A methionine at the very tip of the chain marks this binding site, offering a greasy, flexible side chain among largely charged neighbours. It belongs to our target, an archaeal winged helix-turn-helix domain-containing protein, and the binder is a nanobody. Every structure and outcome here is a computer prediction, untested by experiment.

Target: MTEELVGYISGNRKREQIIQALSNGALEMSKIAKMARMPKRLAIKLLEDLERKELVKADGETYSLTETGIEIENRIRGM

Starting nanobody: EVQLVESGGGLVQPGGSLRLSCAASDYTVSELYMGWYRQAPGKGREFVAAIFRRGGTLYADSVKGRFTISRDNSKNTVYLQMNSLRAEDTAVYYCAAVLPRNLLKEYWGQGTQVTVSS

Folding the sequences together gives this model.
């Protein structure tokens, strides 16, 4: 299952950019969109998709990587 | 230890449908990442679908739009609904479970045979 989550993120540049933006800590959605250079509407959709796969979590107005998200990000970086 | 038992395999014609079941014991399925894998003769085991604790899903491209993974927490069971079956879907199908806090610890069922043949 780990390999499939790695492929899910690394196979889409926009998902990878969001995961990379969060690798240094929690960020508000507007800052995620700015750092990943994408429209806010697209960032919202991708964050919802990532949350459904339990790679990110929301806490109020901020998003952070889950324990699963951190593990998958580490695997991508160590490739 | 998580125990997984698959059922619902069988022989079906191309274009047909089949529903696989995976009953879990010794753990609550809603606390696991659950999935289906398959292995055709002479091939490696390949990913089919996964369901996460809060109901999000992931599918292999080869099955998107034809297969649906679902969960019934009251029966502690995960399902794979397979529609529009093709000959290349012929395989042994395995239920798998992973603990979210230890992604390297995988639990597997014994598998159930699905054969798609005219």
């Amino acid at each position: 299952m780990t390999e499939e989550l790695v492929g899910y993120i690394s196979g889409n540049r926009k998902r990878e950019q969001i995961i990379q933006a969060l690798s240094n800590g929690a960020l508000e959605m507007s800052k995620i969109a700015k750092m990943a250079r994408m429209p806010k509407r697209l960032a919202i959709k991708l964050l919802e998709d990532l949350e459904r796969k339990e790679l990110v979590k929301a806490d109020g107005e901020t998003y952070s990587l889950t324990e699963t998200g951190i593990e998958i990000e580490n695997r991508i970086r160590g490739m | 230890e998580v125990q997984l038992v698959e059922s619902g395999g069988g022989l079906v014609q191309p274009g047909g449908s089949l529903r696989l079941s995976c009953a879990a014991s010794d753990y609550t399925v809603s606390e696991l990442y659950m999935g289906w894998y398959r292995q055709a003769p002479g091939k490696g085991r390949e990913f089919v679908a996964a369901i996460f604790r809060r109901g999000g899903t992931l599918y292999a491209d080869s099955v998107k739009g034809r297969f649906t993974i679902s969960r019934d927490n009251s029966k502690n069971t995960v399902y794979l609904q397979m529609n529009s079956l093709r000959a290349e879907d012929t395989a042994v199908y395995y239920c798998a479970a992973v603990l979210p806090r230890n992604l390297l610890k995988e639990y597997w069922g014994q598998g159930t045979q699905v054969t798609v043949s005219s």

Numbering is sequential along each chain, with no antibody scheme. Residues are the binder's unless marked as the target's. Each mutant is built from and compared with the running best, initially the starting nanobody.

Q: Do Y33H and L104D leave binding intact? Y33, in CDR1, rests against target M1, E54 and T68 and hydrogen-bonds to T68. L104, in CDR3, grazes target R75.

A: No, predicted binding is badly impaired. H33 keeps the hydrogen bond but stops packing against target T68, while D104 forms a salt bridge with target R75. The smaller ring may fill the space poorly, though the edits aren't separated.

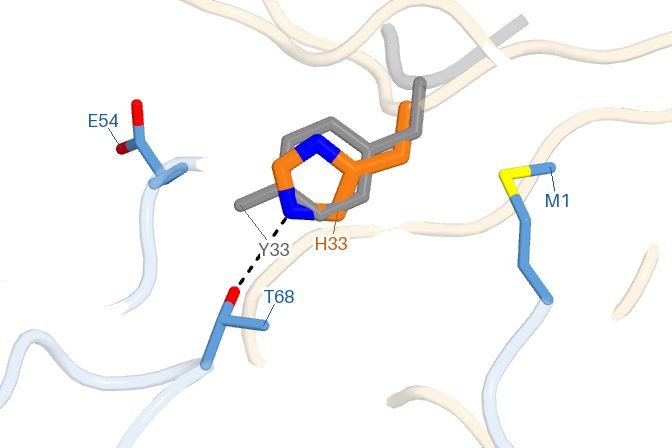
Y33H beside target M1, E54 and T68, with the old side chain gray, the new one orange and target residues blue. Throughout, dashed lines are the polar contacts of just the one model drawn; the text follows the consensus of the predictions, so the two can differ.

Q: If G55L and G56S were the only differences from the running best, would binding stay the same? Both CDR2 glycines brush target R52.

A: No, it is predicted to fall sharply. S56 meets target R52 and hydrogen-bonds to target K53, but L55 finds no lasting partner and F52 loses its packing against target E54. The loop may need glycine's backbone freedom.

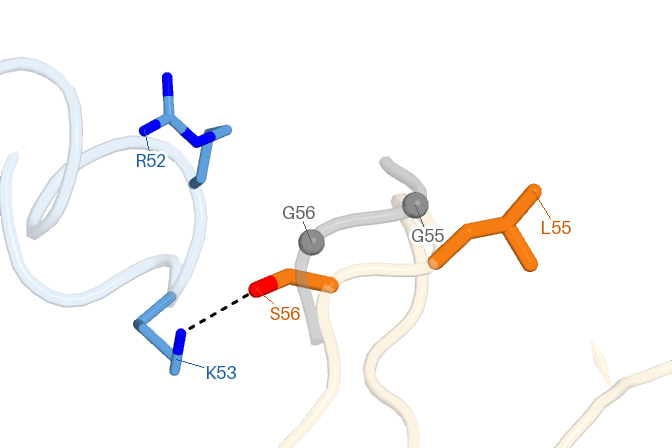
G55L and G56S near target R52 and K53.

Q: Are Y33F and R53N together beneficial, detrimental or neutral? Y33 hydrogen-bonds to target T68, while R53 in CDR2 holds target E54 by a salt bridge and a backbone hydrogen bond.

A: Strongly detrimental, in the prediction. F33 lacks the hydroxyl for that bond and also leaves target M1. Neutral N53 merely leans on target E54. Either loss of polar bonding could be responsible.

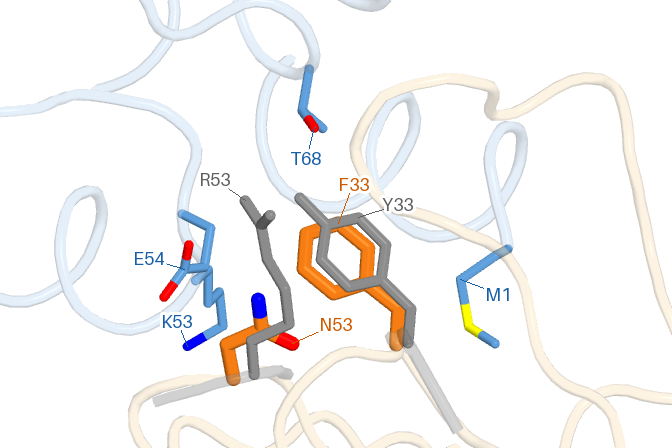
Y33F and R53N with target M1, K53, E54 and T68.

Q: How does K105E alter the interaction? K105 sits in CDR3 without a stable target contact.

A: The modelled interaction is about the same, and the edit isn't kept. E105 makes no lasting contact either, which probably explains why reversing the charge matters so little.

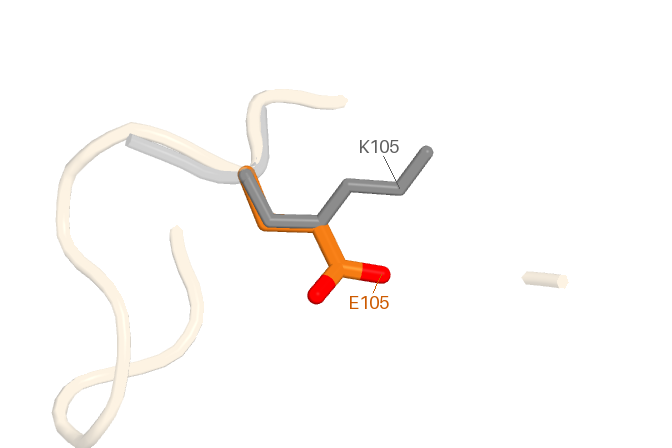
K105E, with no target residue close enough to draw.

Q: Any binding benefit from Y33D and A50P? Y33 and CDR2's A50 both touch target M1, with Y33 also reaching target E54 and T68.

A: None, the pair is a major predicted liability. The nanobody can no longer be placed reliably. Aspartate could repel target E54, and proline could distort the strand leading into CDR2.

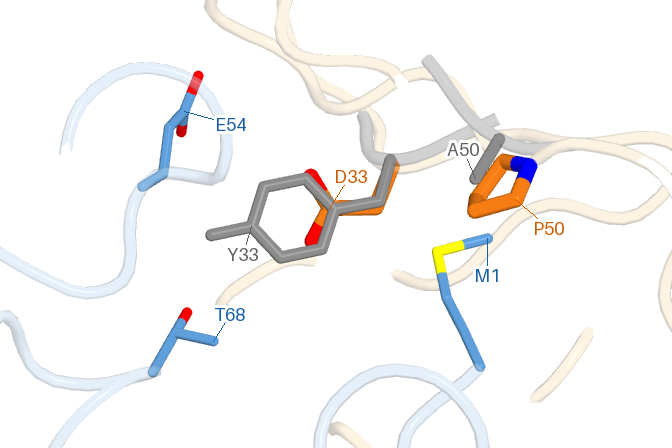
Y33D and A50P laid onto the earlier design's pose, beside target M1, E54 and T68.

Q: Does P100L leave binding intact? P100, in CDR3, only skims target T68.

A: No, predicted binding suffers greatly, and no dependable binding arrangement emerges. With so little direct contact to lose, the proline probably matters because its rigid ring shapes the loop.

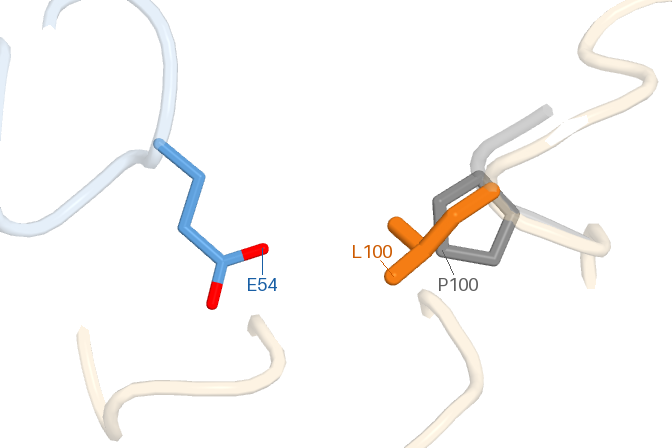
P100L near target E54.

Q: With only R54H and L104D changed, would binding stay the same? R54 in CDR2 makes a backbone hydrogen bond to target E54, and L104 grazes target R75.

A: No, it is predicted to increase, and this becomes the running best. H54 keeps the backbone bond and adds packing and further hydrogen bonding to target E54. D104 pairs with target R75, and L103 gains contact with target I72. Either edit could be helping. L104D's presence here also makes Y33H the likelier culprit in the first mutant.

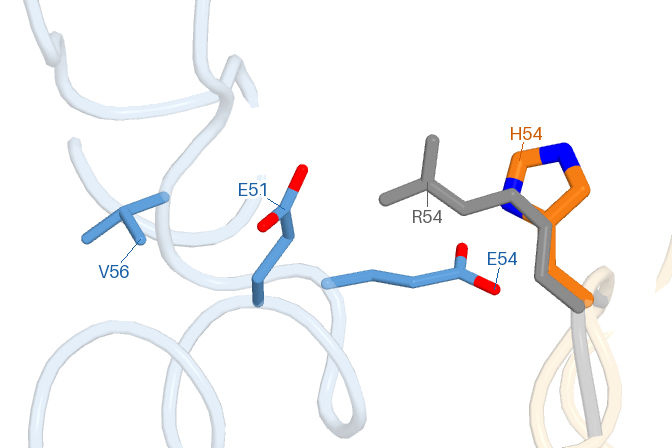
R54H with target E51, E54 and V56.

Q: Which label fits V29I with L99R: beneficial, detrimental or neutral? Neither V29 in CDR1 nor L99 in CDR3 has a steady hold on the target.

A: Beneficial, by prediction, so both join the running best. Neither new residue holds the target either. L103 loses target I72, and D104 now sits near the like-charged target E71. The contacts don't explain this gain.

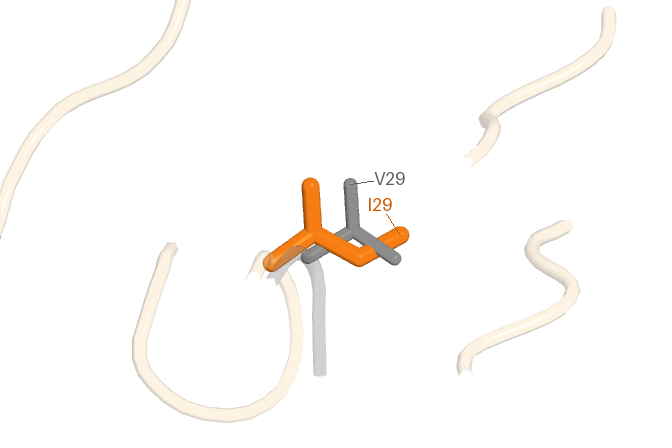
V29I, with no target residue near enough to show.

Q: How does Y33I change the interaction? Y33 still lies against target M1, E54 and T68, hydrogen-bonded to the last.

A: The predicted interaction is greatly diminished. I33 only brushes target M1 and E54 and loses T68, while H54 loses its backbone bond to target E54. This lone edit shows that position 33 matters, probably because a short, branched side chain offers neither tyrosine's reach nor its hydroxyl.

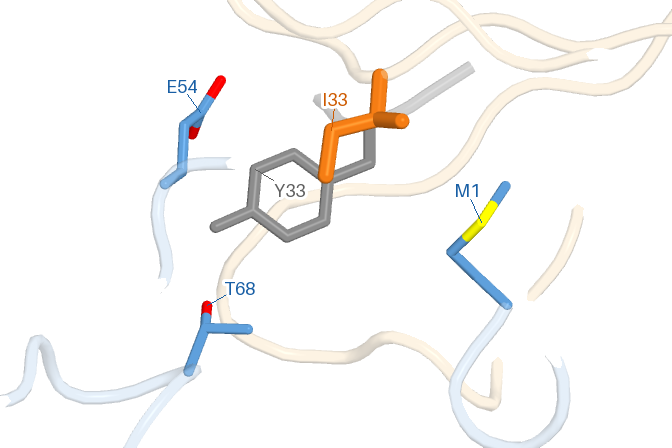
Y33I beside target M1, E54 and T68.

Q: Is there any gain from Y33W and A50K? Both original residues touch target M1, and Y33 also bonds to target T68.

A: No, they carry a heavy predicted cost. W33 reaches target L5 and hydrogen-bonds to target E54 instead of T68. K50 bonds to the backbone of target M1 and forms a salt bridge with target E4. But framework residue Y37 loses its own bond to that backbone, and D104 loses target R75. The added bulk may push the interface out of register.

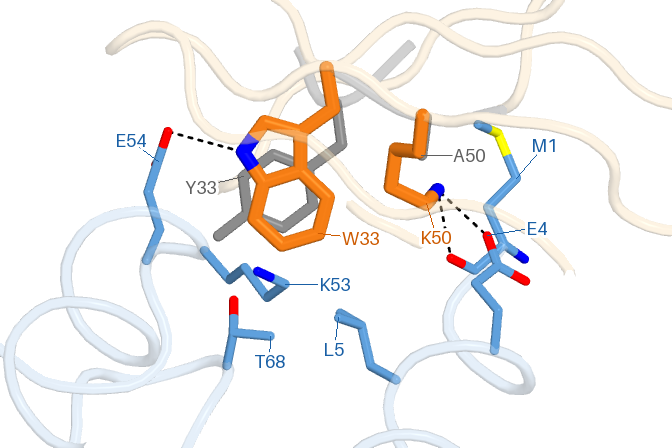
Y33W and A50K among target M1, E4, L5, K53, E54 and T68.

Q: Does binding survive F52L and G56N? In CDR2, F52 nestles against target L5, K53 and E54, while G56 brushes target R52.

A: Predicted binding is severely impaired, with no trustworthy placement on the target. Losing the broad aromatic face or the flexible glycine could each account for it.

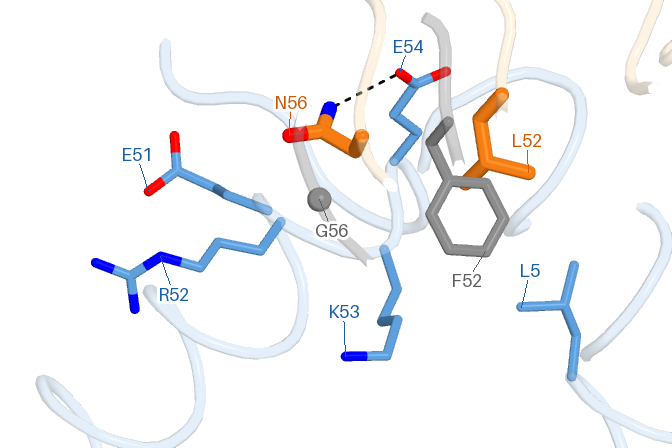
F52L and G56N with target L5, E51, R52, K53 and E54.

Q: If R101P were the only change, would binding stay the same? R101 in CDR3 forms a salt bridge with target E67.

A: Yes, it is expected to stay about level, and the running best stands. P101 rests against target E67, and L103 shifts from target E71 to I72. The salt bridge seems dispensable, or the new packing offsets its loss.

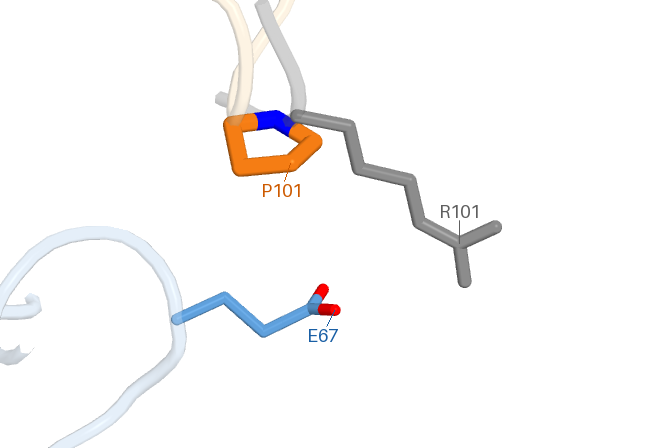
R101P beside target E67.

Q: Beneficial, detrimental or neutral: Y33Q with G56Q? Y33 spans target M1, E54 and T68, and G56 lies lightly against target R52.

A: Very detrimental in the model, which finds no convincing way to seat the binder. Glutamine can hydrogen-bond, but it probably replaces neither a flat ring nor a flexible glycine well. Their separate effects are unknown.

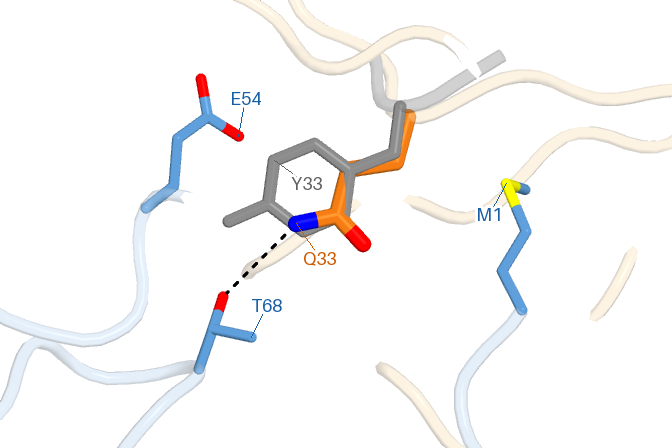
Y33Q near target M1, E54 and T68.

Q: What do M34I and G55A do to the interaction? M34 in CDR1 grazes target M1, and G55 grazes target R52.

A: The predicted interaction is diminished. I34 keeps its faint contact, while A55 has no steady one. As with G55L, a side chain here may strain the loop, though M34I could also disturb the nanobody's core.

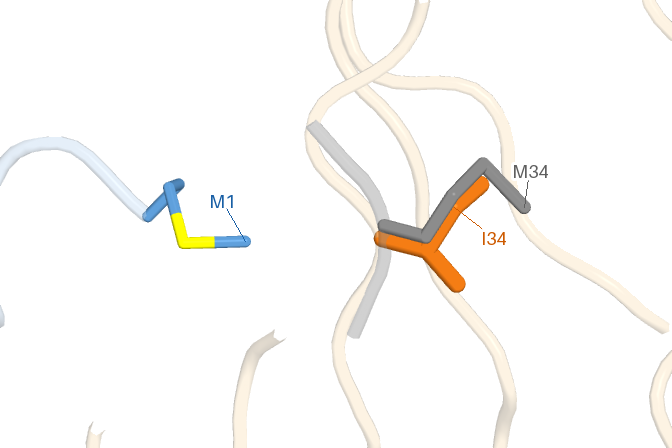
M34I near target M1.

Q: Any benefit from Y33H and P100R? Y33 packs and bonds at target T68, which P100 only skims.

A: None, and the predicted loss is large. R100 gains a salt bridge with target E54, but H54 loses its backbone bond there and V98 leaves target M1. H33 again bonds to target T68 without packing against it. The new charge pair apparently cannot make up for a poorer fit.

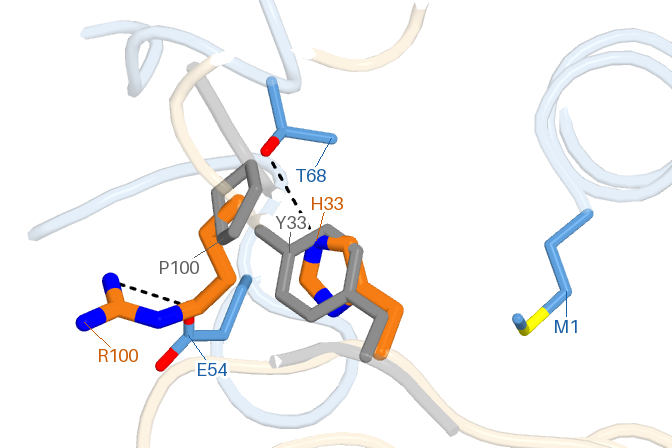
Y33H and P100R with target M1, E54 and T68.

Q: Do Y33H and H54R leave binding intact? Y33 touches target M1, E54 and T68, while H54 lies against target E54 and bonds to it through the backbone.

A: No, predicted binding is much weaker. The restored R54 adds a salt bridge with target E54, but R53 loses its backbone bond to that residue and H33 loses target T68 entirely. Y33H is the likelier cause, since every mutant carrying it fares badly.

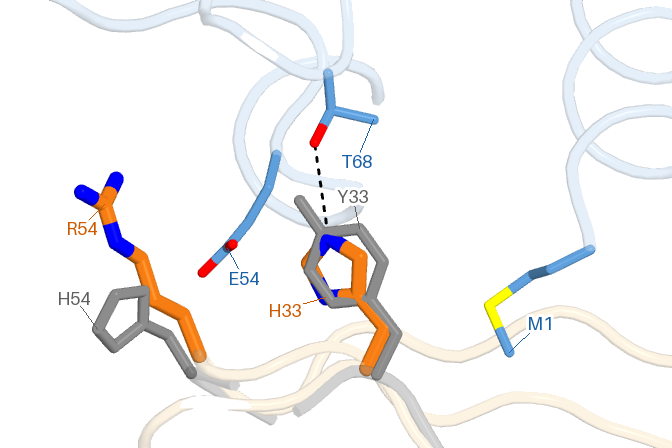
Y33H and H54R with target M1, E54 and T68.

Q: Would binding stay the same with just P100M and R101G? P100 skims target T68, and R101 pairs with target E67.

A: No, it is predicted to drop steeply. M100 settles against target T68 and G101 makes a backbone bond to it, but Y33 loses both target T68 and E54. A looser CDR3 may be displacing the tyrosine, consistent with the other replacements of P100.

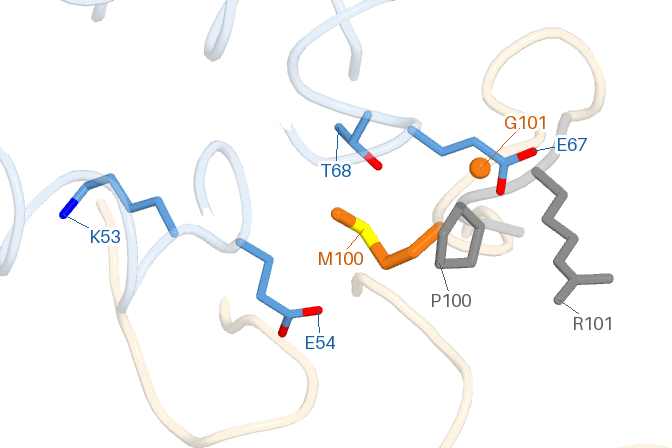
P100M and R101G with target K53, E54, E67 and T68.

Q: Is A50I beneficial, detrimental or neutral? A50 presents its small methyl group to target M1.

A: Beneficial, in the prediction, and it becomes the running best. I50 keeps that contact. Y37 now packs against target M1 as Y33 lets go of it, and E106 bonds to its backbone. Isoleucine probably fits the methionine more snugly, without lysine's charge or proline's backbone constraint.

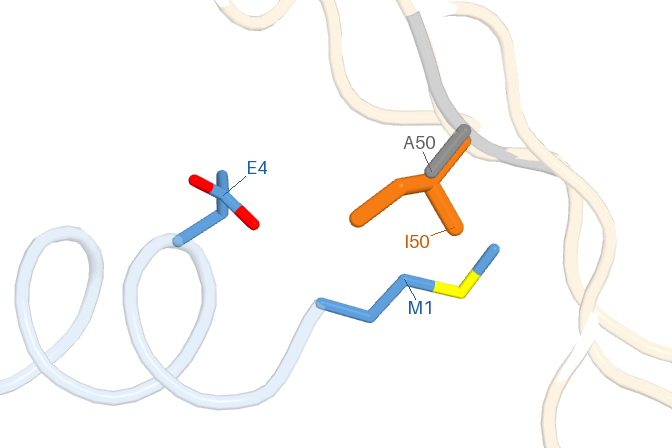
A50I beside target M1 and E4.

Q: How does R53S alter the interaction? R53 holds target E54 through a salt bridge and a backbone hydrogen bond.

A: The modelled interaction is diminished, so the edit is dropped. S53 keeps the backbone bond and I50 gains contact with target E4, but the salt bridge is gone. The positive charge probably matters, which also fits the mutant containing R53N.

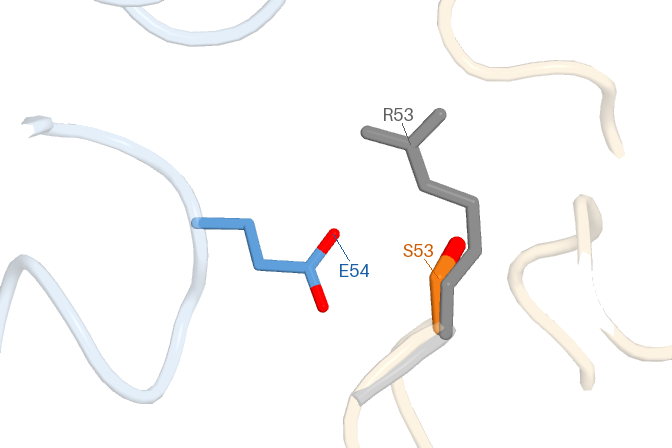
R53S beside target E54.

The overall best carries V29I, A50I, R54H, L99R and L104D. It is predicted to bind far better than the starting nanobody, with a confidently modelled interface.

Final nanobody: EVQLVESGGGLVQPGGSLRLSCAASDYTISELYMGWYRQAPGKGREFVAIIFRHGGTLYADSVKGRFTISRDNSKNTVYLQMNSLRAEDTAVYYCAAVRPRNLDKEYWGQGTQVTVSS

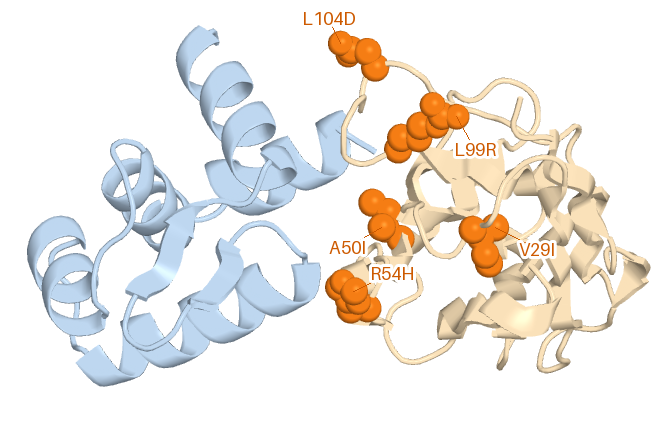
The final complex, with the target pale blue, the binder pale orange and side chains that differ from the start as orange spheres.

So what does this target want? The predictions favor a hydrophobic cradle for target M1, built from I50, V98 and Y37, with Y37 and E106 bonding to its backbone. They favor tyrosine at 33, whose ring and hydroxyl engage target E54 and T68. Target E54 is best served by a positive side chain at 53, with H54 alongside. The aromatic F52 covers target L5, K53 and E54, supported by F47 and L58 at target E4 and by T57's backbone bond to target K53. In CDR3, L103 meets target E71 and an acidic 104 pairs with target R75, although D104 and H54 only show their gain together.

The predictions argue against replacing Y33 or P100, or removing the charge at 53. Evidence from paired edits also cautions against changing F52, G55 or G56, or putting lysine or proline at 50. Above all, they disfavor adding a salt bridge at the expense of the existing fit around target M1, E54 and T68.